# Recognition of a SnoaL-like protein by a nanobody

The target is a SnoaL-like domain-containing protein from Rhodothermales.

Target sequence: MPYRPDIETTLARFADAWNTDDPDRRWSLVHSCAAGEVTYLGPASPRPVEGQAALAAFLGLPDDEPSDEPPHVEIGPIDLLHDWVRAAWRRTAGEEARTGLLVARVDREHRLVEILHFVD

Starting nanobody, numbered sequentially along its chain: QVQLVESGGGLVQAGGSLRLSCAASGFTNNIVFLAWYRQAPGKEREWVAAIFLLLDIIKYADSVKGRFTISRDNAKNTVYLQMNSLKPEDTAVYYCYVLTDNQYWGQGTQVTVSA

Computed backbone of the complex, before any changes:
């Protein structure tokens, strides 16, 4: 059964994994918020990103477009439907902002199993 | 038994070059990510260059673009960092980072660039 504070914690950890520059912290965050067989599908990856290691590496990729300000990802608010979560996604870097939607399935430990990332 | 052995550090004058090597052995799983990080005294460890093998992507920190080149030799299972036009700001301990189904750090090699 999904529990909203646990899912909010999972997504906060996922956002933190996106935002940290420390690979050790990113590794730990991904293992705490994603299942071992996690998959991620999004427009910035031409192939599915499969597994915790590939996800950690992907989240750590710097942008192609340099900015004076470090990029920052926020995830939320969320909507829950059984084992699925729909969450607003926003990424800011200086004056630039991108928005999108994360649709994800969670397991019984409230870890991300399948992540669909739509960017507006 | 996984081992990362770094070499090639040293003292060099500004404008000079060094080539760092990281010999990797004992891996039983596919490597998905190779990177160099560096840490200057009193500063946090920072990313320098990376190869995302899964996506065939090579990336560099802005501070080293055009001066540093990351590469690998699959036959020797070795990662390289060619550092050209070195500046005093490049002085740091440089660490090799390898990601498989686990993460591994090298012990670091000192690079010192004198004015």
């Amino acid at each position: 059964m999904p529990y909203r504070p646990d899912i909010e914690t999972t997504l906060a950890r996922f956002a933190d994994a996106w935002n940290t520059d420390d690979p050790d912290r990113r590794w730990s965050l991904v293992h705490s918020c994603a299942a071992g067989e996690v998959t991620y599908l999004g427009p910035a990856s031409p192939r599915p990103v499969e597994g915790q290691a590939a996800l950690a590496a992907f989240l750590g990729l710097p942008d192609d477009e340099p900015s004076d300000e470090p990029p920052h990802v926020e995830i939320g608010p969320i909507d829950l439907l059984h084992d699925w979560v729909r969450a607003a996604w926003r990424r800011t870097a200086g004056e630039e902002a991108r928005t999108g939607l994360l649709v994800a399935r969670v397991d019984r430990e409230h870890r991300l199993v399948e992540i669909l990332h739509f960017v507006d | 038994q996984v081992q990362l052995v770094e070499s090639g550090g040293g003292l060099v004058q500004a404008g000079g070059s060094l080539r760092l090597s990281c010999a990797a052995s004992g891996f039983t799983n596919n490597i998905v990510f190779l990177a160099w990080y560096r840490q200057a005294p009193g500063k946090e460890r920072e990313w320098v260059a990376a190869i995302f093998l899964l996506l065939d992507i090579i990336k560099y920190a802005d501070s080293v673009k055009g001066r540093f080149t990351i590469s690998r030799d699959n036959a020797k299972n070795t990662v390289y960092l060619q550092m050209n036009s070195l500046k005093p700001e490049d002085t740091a301990v440089y660490y090799c980072y390898v990601l498989t189904d686990n993460q591994y750090w090298g012990q670091g090699t000192q690079v010192t660039v004198s004015a």

All structures described here, and every gain, loss or lack of change in binding, are computational estimates rather than measurements.

## CDR1, CDR3 and the helical surface

The first step combines Phe33Tyr in the binder's CDR1 with Gln103Pro in CDR3, and predicted binding is improved. Tyr33 rests against target Ala57 as phenylalanine did. Pro103 stays against target Trp27 but gives up glutamine's hydrogen bond to Asp24. Binder Val32 gains target Ala54, and the backbone of binder Asp101 forms a hydrogen bond with Trp27, while binder Leu99 loses touch with Trp27 and Ala57. Proline may stiffen the loop in a useful shape, though this step cannot separate the mutations. Both enter the running best.

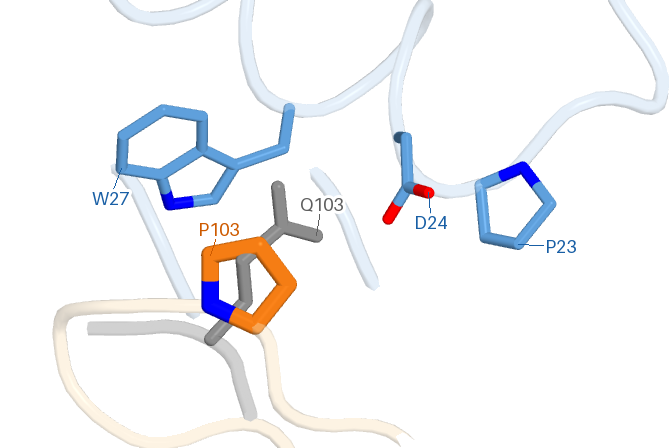
Gln103Pro beside target Pro23, Asp24 and Trp27, with the old side chain in gray, the new one in orange and target residues in blue. The close-ups each come from a single predicted structure, whose polar contacts are dashed; the text counts only contacts that most of the models share.

Next comes Tyr97His, at the base of CDR3, which greatly reduces predicted binding. Tyrosine lies against target Pro23, whereas histidine only grazes Pro23 and Asp24. Aromatic faces pair well with proline rings, and the smaller, more polar imidazole probably covers this one poorly. Tyr97 stays.

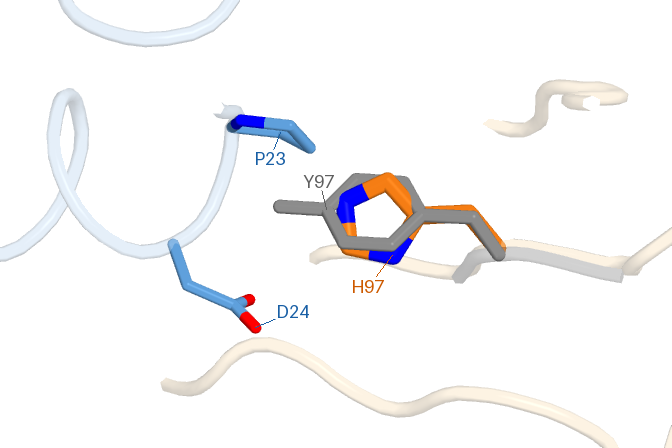
Tyr97His with target Pro23 and Asp24.

With Val32Asn in CDR1 and Pro103Phe in CDR3, predicted binding is sharply reduced. Valine had covered target Ala53 and Ala54, and proline had met Trp27, but the variant cannot be placed reliably on the target. A polar amide facing two methyl groups could be costly, as could a bulky ring in place of proline. Neither mutation is kept.

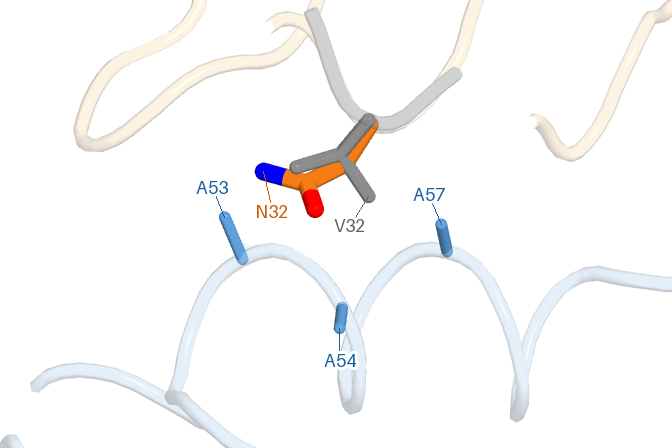
Val32Asn with target Ala53, Ala54 and Ala57.

## CDR2 and CDR3 around target Phe58 and Trp27

Pairing Phe52Leu in CDR2 with Pro103Asp reduces predicted binding. Phe52 spans target Ala54, Ala57, Phe58 and Leu61, of which leucine reaches only Ala57 and Phe58. Asp103 brings a negative charge near target Asp24. Binder Leu55 also trades target Phe58 for Arg47, and binder Leu99 regains Trp27 as Asp101 loses its hydrogen bond there. Thinner packing and charge repulsion are both plausible causes, and the pair is discarded.

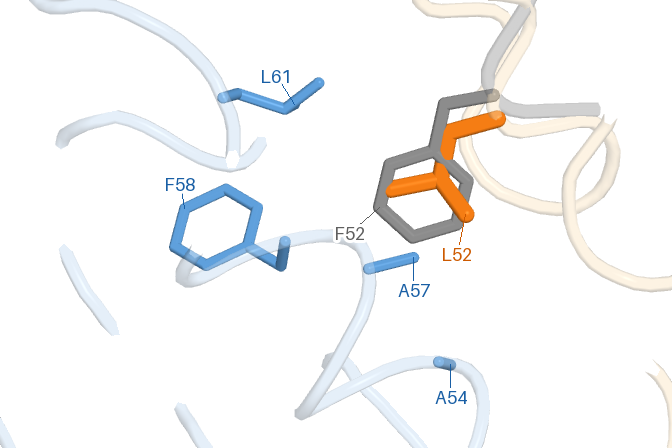
Phe52Leu with target Ala54, Ala57, Phe58 and Leu61.

The following step makes one CDR2 mutation, Leu54Phe, and predicted binding is improved. Leucine's contribution was a backbone hydrogen bond to target Arg47. Phenylalanine preserves it and lays its ring against Arg47, Val49, Glu50 and Ala54, while the neighbouring binder Leu55 gains target Pro46 and Arg47. The broad ring appears to fill space between a target loop and helix that leucine left unused. Phe54 joins the running best.

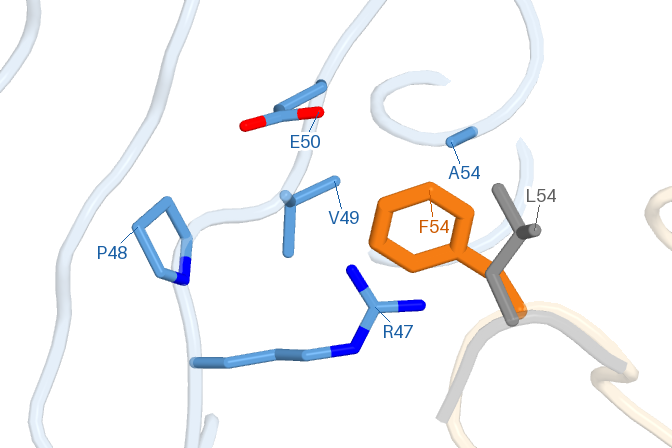
Leu54Phe with target Arg47, Pro48, Val49, Glu50 and Ala54.

Asn102Arg, in CDR3, leaves predicted binding essentially unchanged. Asparagine only brushes target Trp27, and arginine makes fuller contact with it. Arginine often sits well against an indole ring, but here any benefit may be offset by the cost of ordering a long, flexible side chain. The running best retains Asn102.

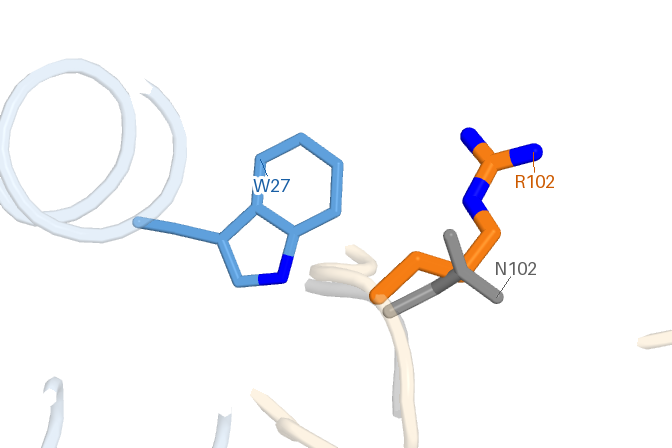
Asn102Arg with target Trp27.

When Phe52His is combined with Asn102Gly, predicted binding is improved. His52 keeps phenylalanine's contacts with target Ala54, Ala57, Phe58 and Leu61, and adds a hydrogen bond to the backbone of Ala54. Gly102, like asparagine, hardly meets Trp27. Binder Leu55 exchanges target Pro46 for Val49, binder Ile57 picks up Pro46, and binder Asp101 loses its bond to Trp27. A flat ring that also hydrogen-bonds is an attractive explanation, although glycine's effect on CDR3 may contribute. Both mutations are carried forward.

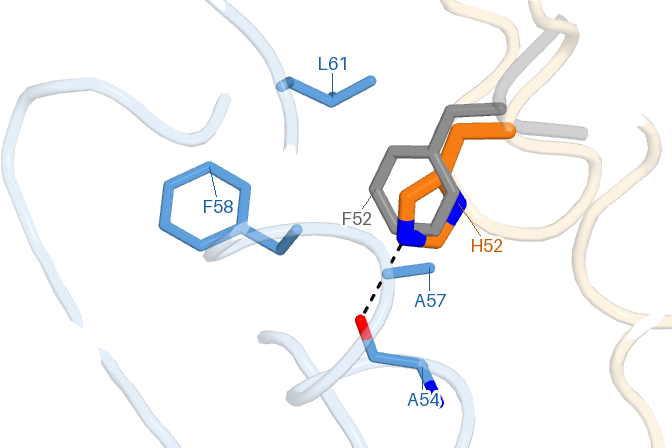
Phe52His with target Ala54, Ala57, Phe58 and Leu61.

Leu55Pro in CDR2 and Leu99Phe in CDR3 together leave predicted binding greatly reduced. In the running best, Leu55 touches target Arg47, Val49 and Phe58, and Leu99 lies against Trp27 and Ala53. No dependable arrangement of the complex emerges for the variant. Proline could distort CDR2 and phenylalanine could crowd the helical surface, but the cause remains unresolved. Both leucines stay.

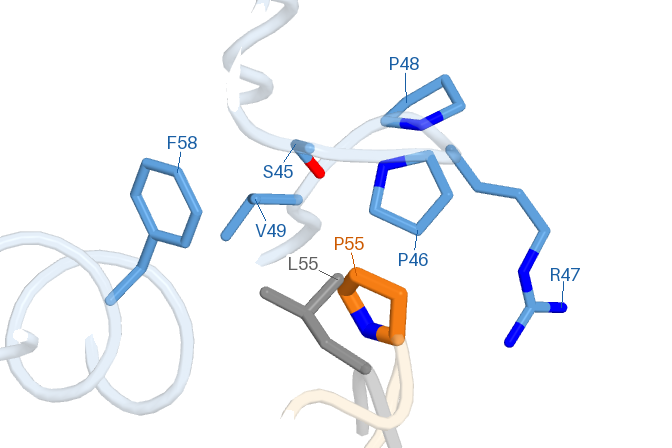
Leu55Pro with the target loop from Ser45 to Val49 and with Phe58.

Predicted binding is about the same after two CDR3 mutations, Tyr97Phe and Gly102Arg. Phe97 covers target Pro23 as tyrosine does, and Arg102 again leans on Trp27. Binder Asp101 recovers its backbone bond to Trp27, and binder Lys59 reaches target Leu61. Set beside Tyr97His, this suggests that position 97 needs a six-membered aromatic ring more than a hydroxyl group. The running best is unaltered.

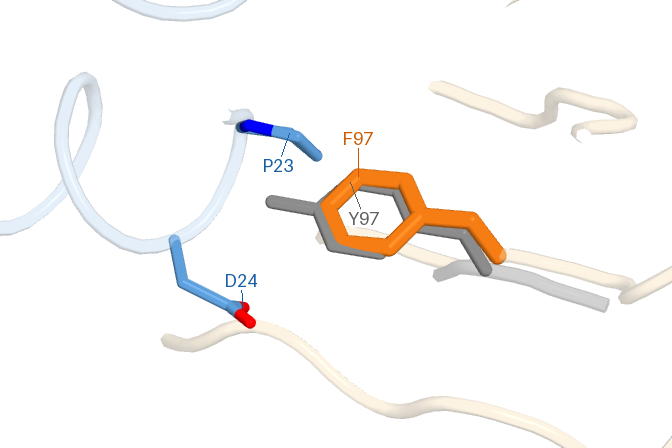
Tyr97Phe with target Pro23 and Asp24.

His52Phe and Phe54Leu restore the starting CDR2, and predicted binding is reduced. Phe52 touches the same target residues as histidine but cannot hydrogen-bond to the Ala54 backbone. Leu54 only skims target Arg47 and Ala54, without the backbone bond or the contacts with Val49 and Glu50. Binder Leu55 and Ile57 lose target Val49 and Pro46 respectively, though binder Leu99 gains Ala57. The result supports His52 and Phe54 as a pair, and both remain.

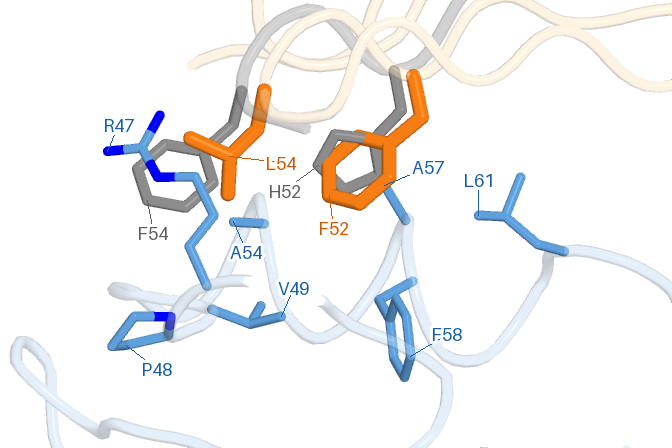
His52Phe and Phe54Leu with target Arg47, Pro48, Val49, Ala54, Ala57, Phe58 and Leu61.

## Binder positions 55 to 57 and 103

The next step introduces Leu55Gln with Pro103Ala, and predicted binding is much reduced. Glutamine makes no lasting contact where leucine met target Arg47, Val49 and Phe58. Ala103 has only a glancing approach to Asp24 and Trp27. The nanobody settles differently, and its Phe54 comes away from target Val49, Glu50 and Ala54. A polar group probably suits the largely hydrophobic site of Leu55 poorly, but losing proline may matter as much. Neither mutation is adopted.

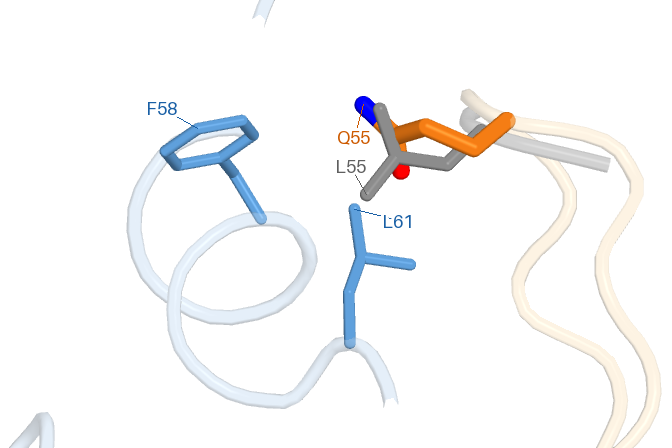
Leu55Gln with target Phe58 and Leu61, the old binder superimposed on the new pose.

Asp56His in CDR2 makes no appreciable difference to predicted binding. Neither side chain engages the target consistently, which probably explains why removing the charge is tolerated. The backbone hydrogen bond from binder Phe54 to target Arg47 disappears, suggesting that this bond is not essential by itself. Asp56 is retained.

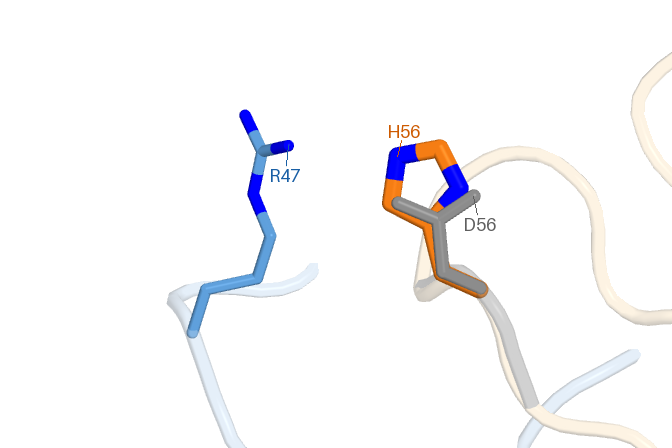
Asp56His with target Arg47.

One position along, Ile57Gly greatly reduces predicted binding. Isoleucine bridges target Pro46 and Leu61, and glycine holds neither. The effects spread: binder Val32 and His52 both lose target Ala54, including histidine's hydrogen bond. Ile57 seems to provide hydrophobic contact while also steadying CDR2, and a flexible residue without a side chain can do neither. The isoleucine stays.

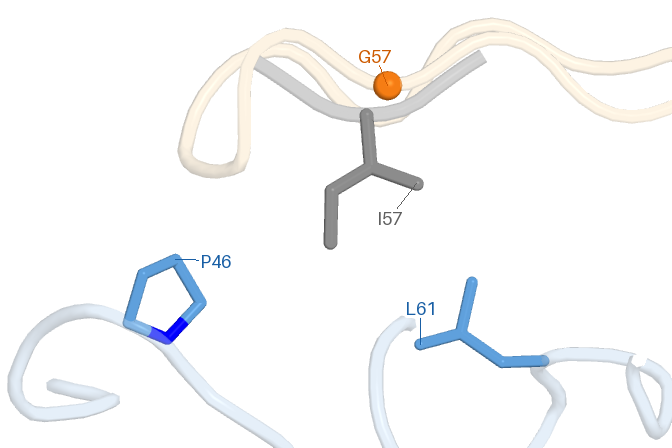
Ile57Gly with target Pro46 and Leu61.

Pro103Gln returns this CDR3 position to its starting residue, and predicted binding is sharply reduced. Glutamine still touches target Trp27, though without its original hydrogen bond to Asp24. Binder Arg45 gains a salt bridge to Asp24, binder Lys59 meets target Leu61, and binder Leu99 moves from target Ala53 to Ala57. These contacts do not explain so large a loss. The single mutation shows that proline matters in this design, perhaps by restraining the backbone, and Pro103 is kept.

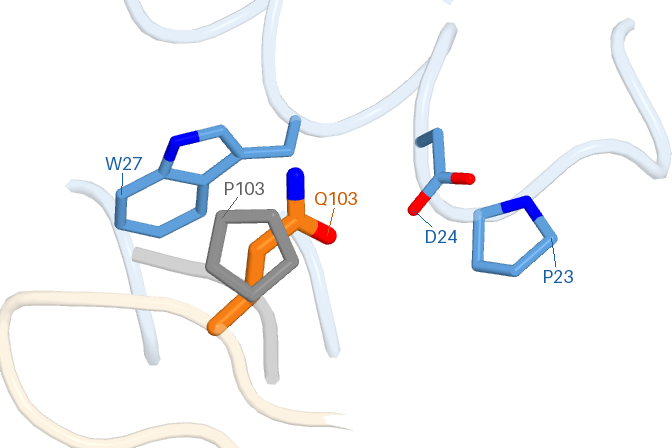
Pro103Gln with target Pro23, Asp24 and Trp27.

## The CDR2 face and the edge of Trp27

With His52Arg, predicted binding is greatly reduced. Histidine fits against target Ala54, Ala57, Phe58 and Leu61 and bonds to the Ala54 backbone, whereas arginine retains only Leu61. The nanobody changes position, breaking the contacts of its Val32 with target Ala54, its Trp47 with Pro62 and its Phe54 backbone with Arg47. A long, charged side chain is probably hard to accommodate on this compact, nonpolar patch. His52 remains.

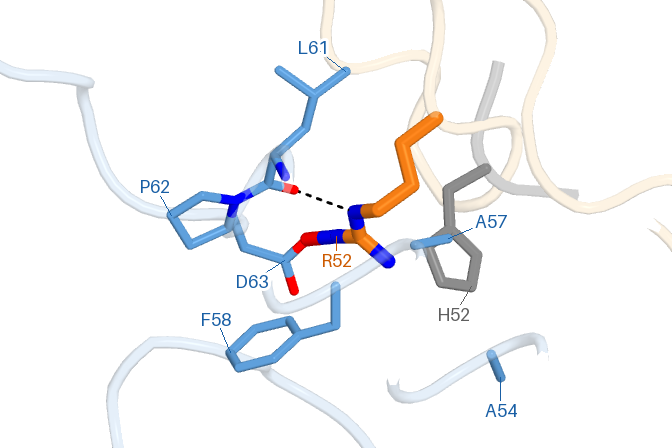
His52Arg with target Ala54, Ala57, Phe58, Leu61, Pro62 and Asp63.

Pro103Leu leaves predicted binding much reduced. Leucine keeps the contact with target Trp27 and adds one with Asp24, so lost contact is not the explanation. Since polar glutamine and nonpolar leucine both fare badly as single mutations, the likelier requirement is proline's compact ring and constrained backbone. The running best keeps Pro103.

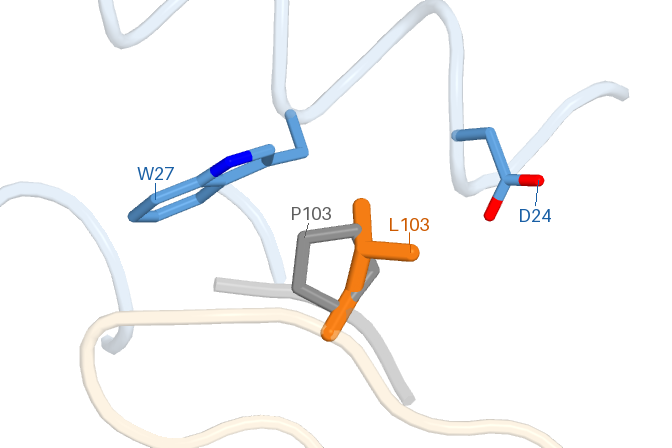
Pro103Leu with target Asp24 and Trp27.

After Asp56Glu, predicted binding is effectively unchanged. Glutamate carries the same charge on a longer arm but, like aspartate and histidine, finds no stable partner on the target. This position appears to contribute little to recognition, and the mutation is not carried forward.

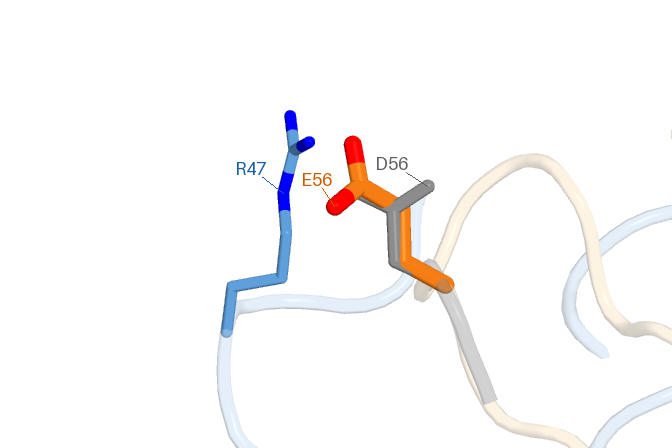
Asp56Glu with target Arg47.

Phe54Tyr in CDR2, made together with Gly102Pro in CDR3, reduces predicted binding. Tyr54 retains the backbone bond to target Arg47 and the contacts with Val49 and Ala54. It loses Glu50, but lies against Arg47 and hydrogen-bonds to the Pro48 backbone. Pro102 meets target Trp27 more fully than glycine. Binder Tyr97 also bonds to the backbone of target Pro23, and binder Lys59 and Leu99 gain target Leu61 and Ala57 respectively. The contacts give no clear reason for the decline, which might reflect a partly buried hydroxyl or strain from consecutive prolines. Both mutations are left out.

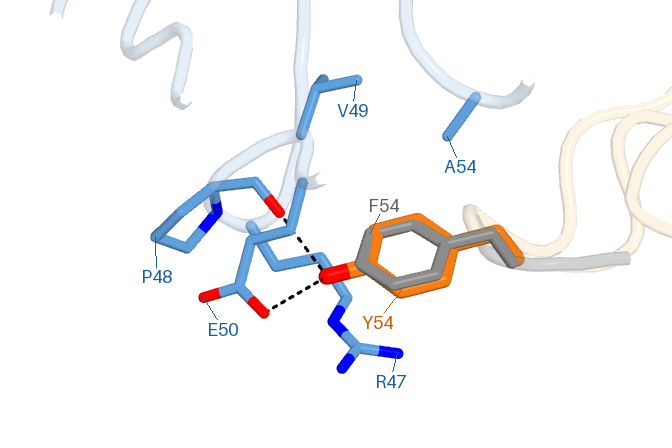
Phe54Tyr with target Arg47, Pro48, Val49, Glu50 and Ala54.

## What the target wants from a binder

The best design overall carries Phe33Tyr, Phe52His, Leu54Phe, Asn102Gly and Gln103Pro. Its interface is modelled with confidence, and its predicted binding is greatly improved over that of the starting nanobody.

Final sequence: QVQLVESGGGLVQAGGSLRLSCAASGFTNNIVYLAWYRQAPGKEREWVAAIHLFLDIIKYADSVKGRFTISRDNAKNTVYLQMNSLKPEDTAVYYCYVLTDGPYWGQGTQVTVSA

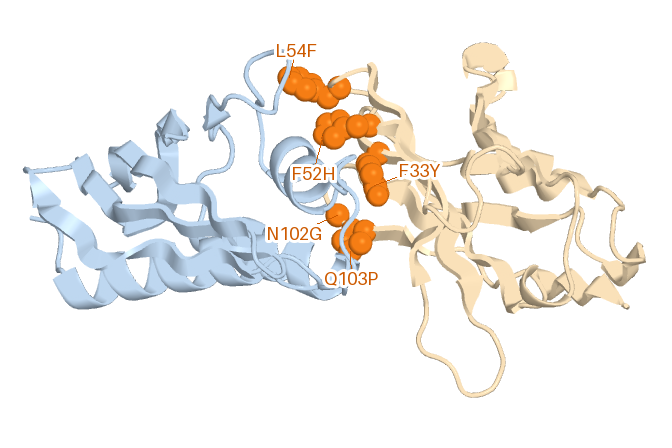
The whole final complex, with the target in pale blue, the binder in pale orange and the side chains that differ from the start as orange spheres.

The predictions favor close, mostly nonpolar coverage of the target helix bearing Ala54, Ala57 and Phe58 and of its flanking loops. Binder position 52 does best with a compact ring, and histidine offers a hydrogen bond to the helix backbone as well. Position 54 favors phenylalanine over leucine, and position 57 needs a side chain such as isoleucine to span target Pro46 and Leu61. Binder Val32, Tyr33, Leu55 and Leu99 complete this surface, although none was changed alone.

Around target Pro23 and Trp27, the predictions favor tyrosine or apparently phenylalanine at binder position 97, and proline at 103. The unmutated framework adds Tyr37 and Trp105 against target Pro23, Trp47 against Pro62, and a salt bridge from Arg45 to Asp22. In CDR2, Lys59 pairs with target Asp64. Binder position 56 tolerates both replacements tried, and 102 accepts arginine.

The clearest things to avoid are arginine at binder position 52, glycine at 57, histidine at 97 and replacement of Pro103. Paired mutations also caution against polar residues at 32 and 55 and a negative charge near target Asp24. Extra contacts alone do not assure improved predicted binding, and on this target they seem to help most when the binder's loops keep their fit.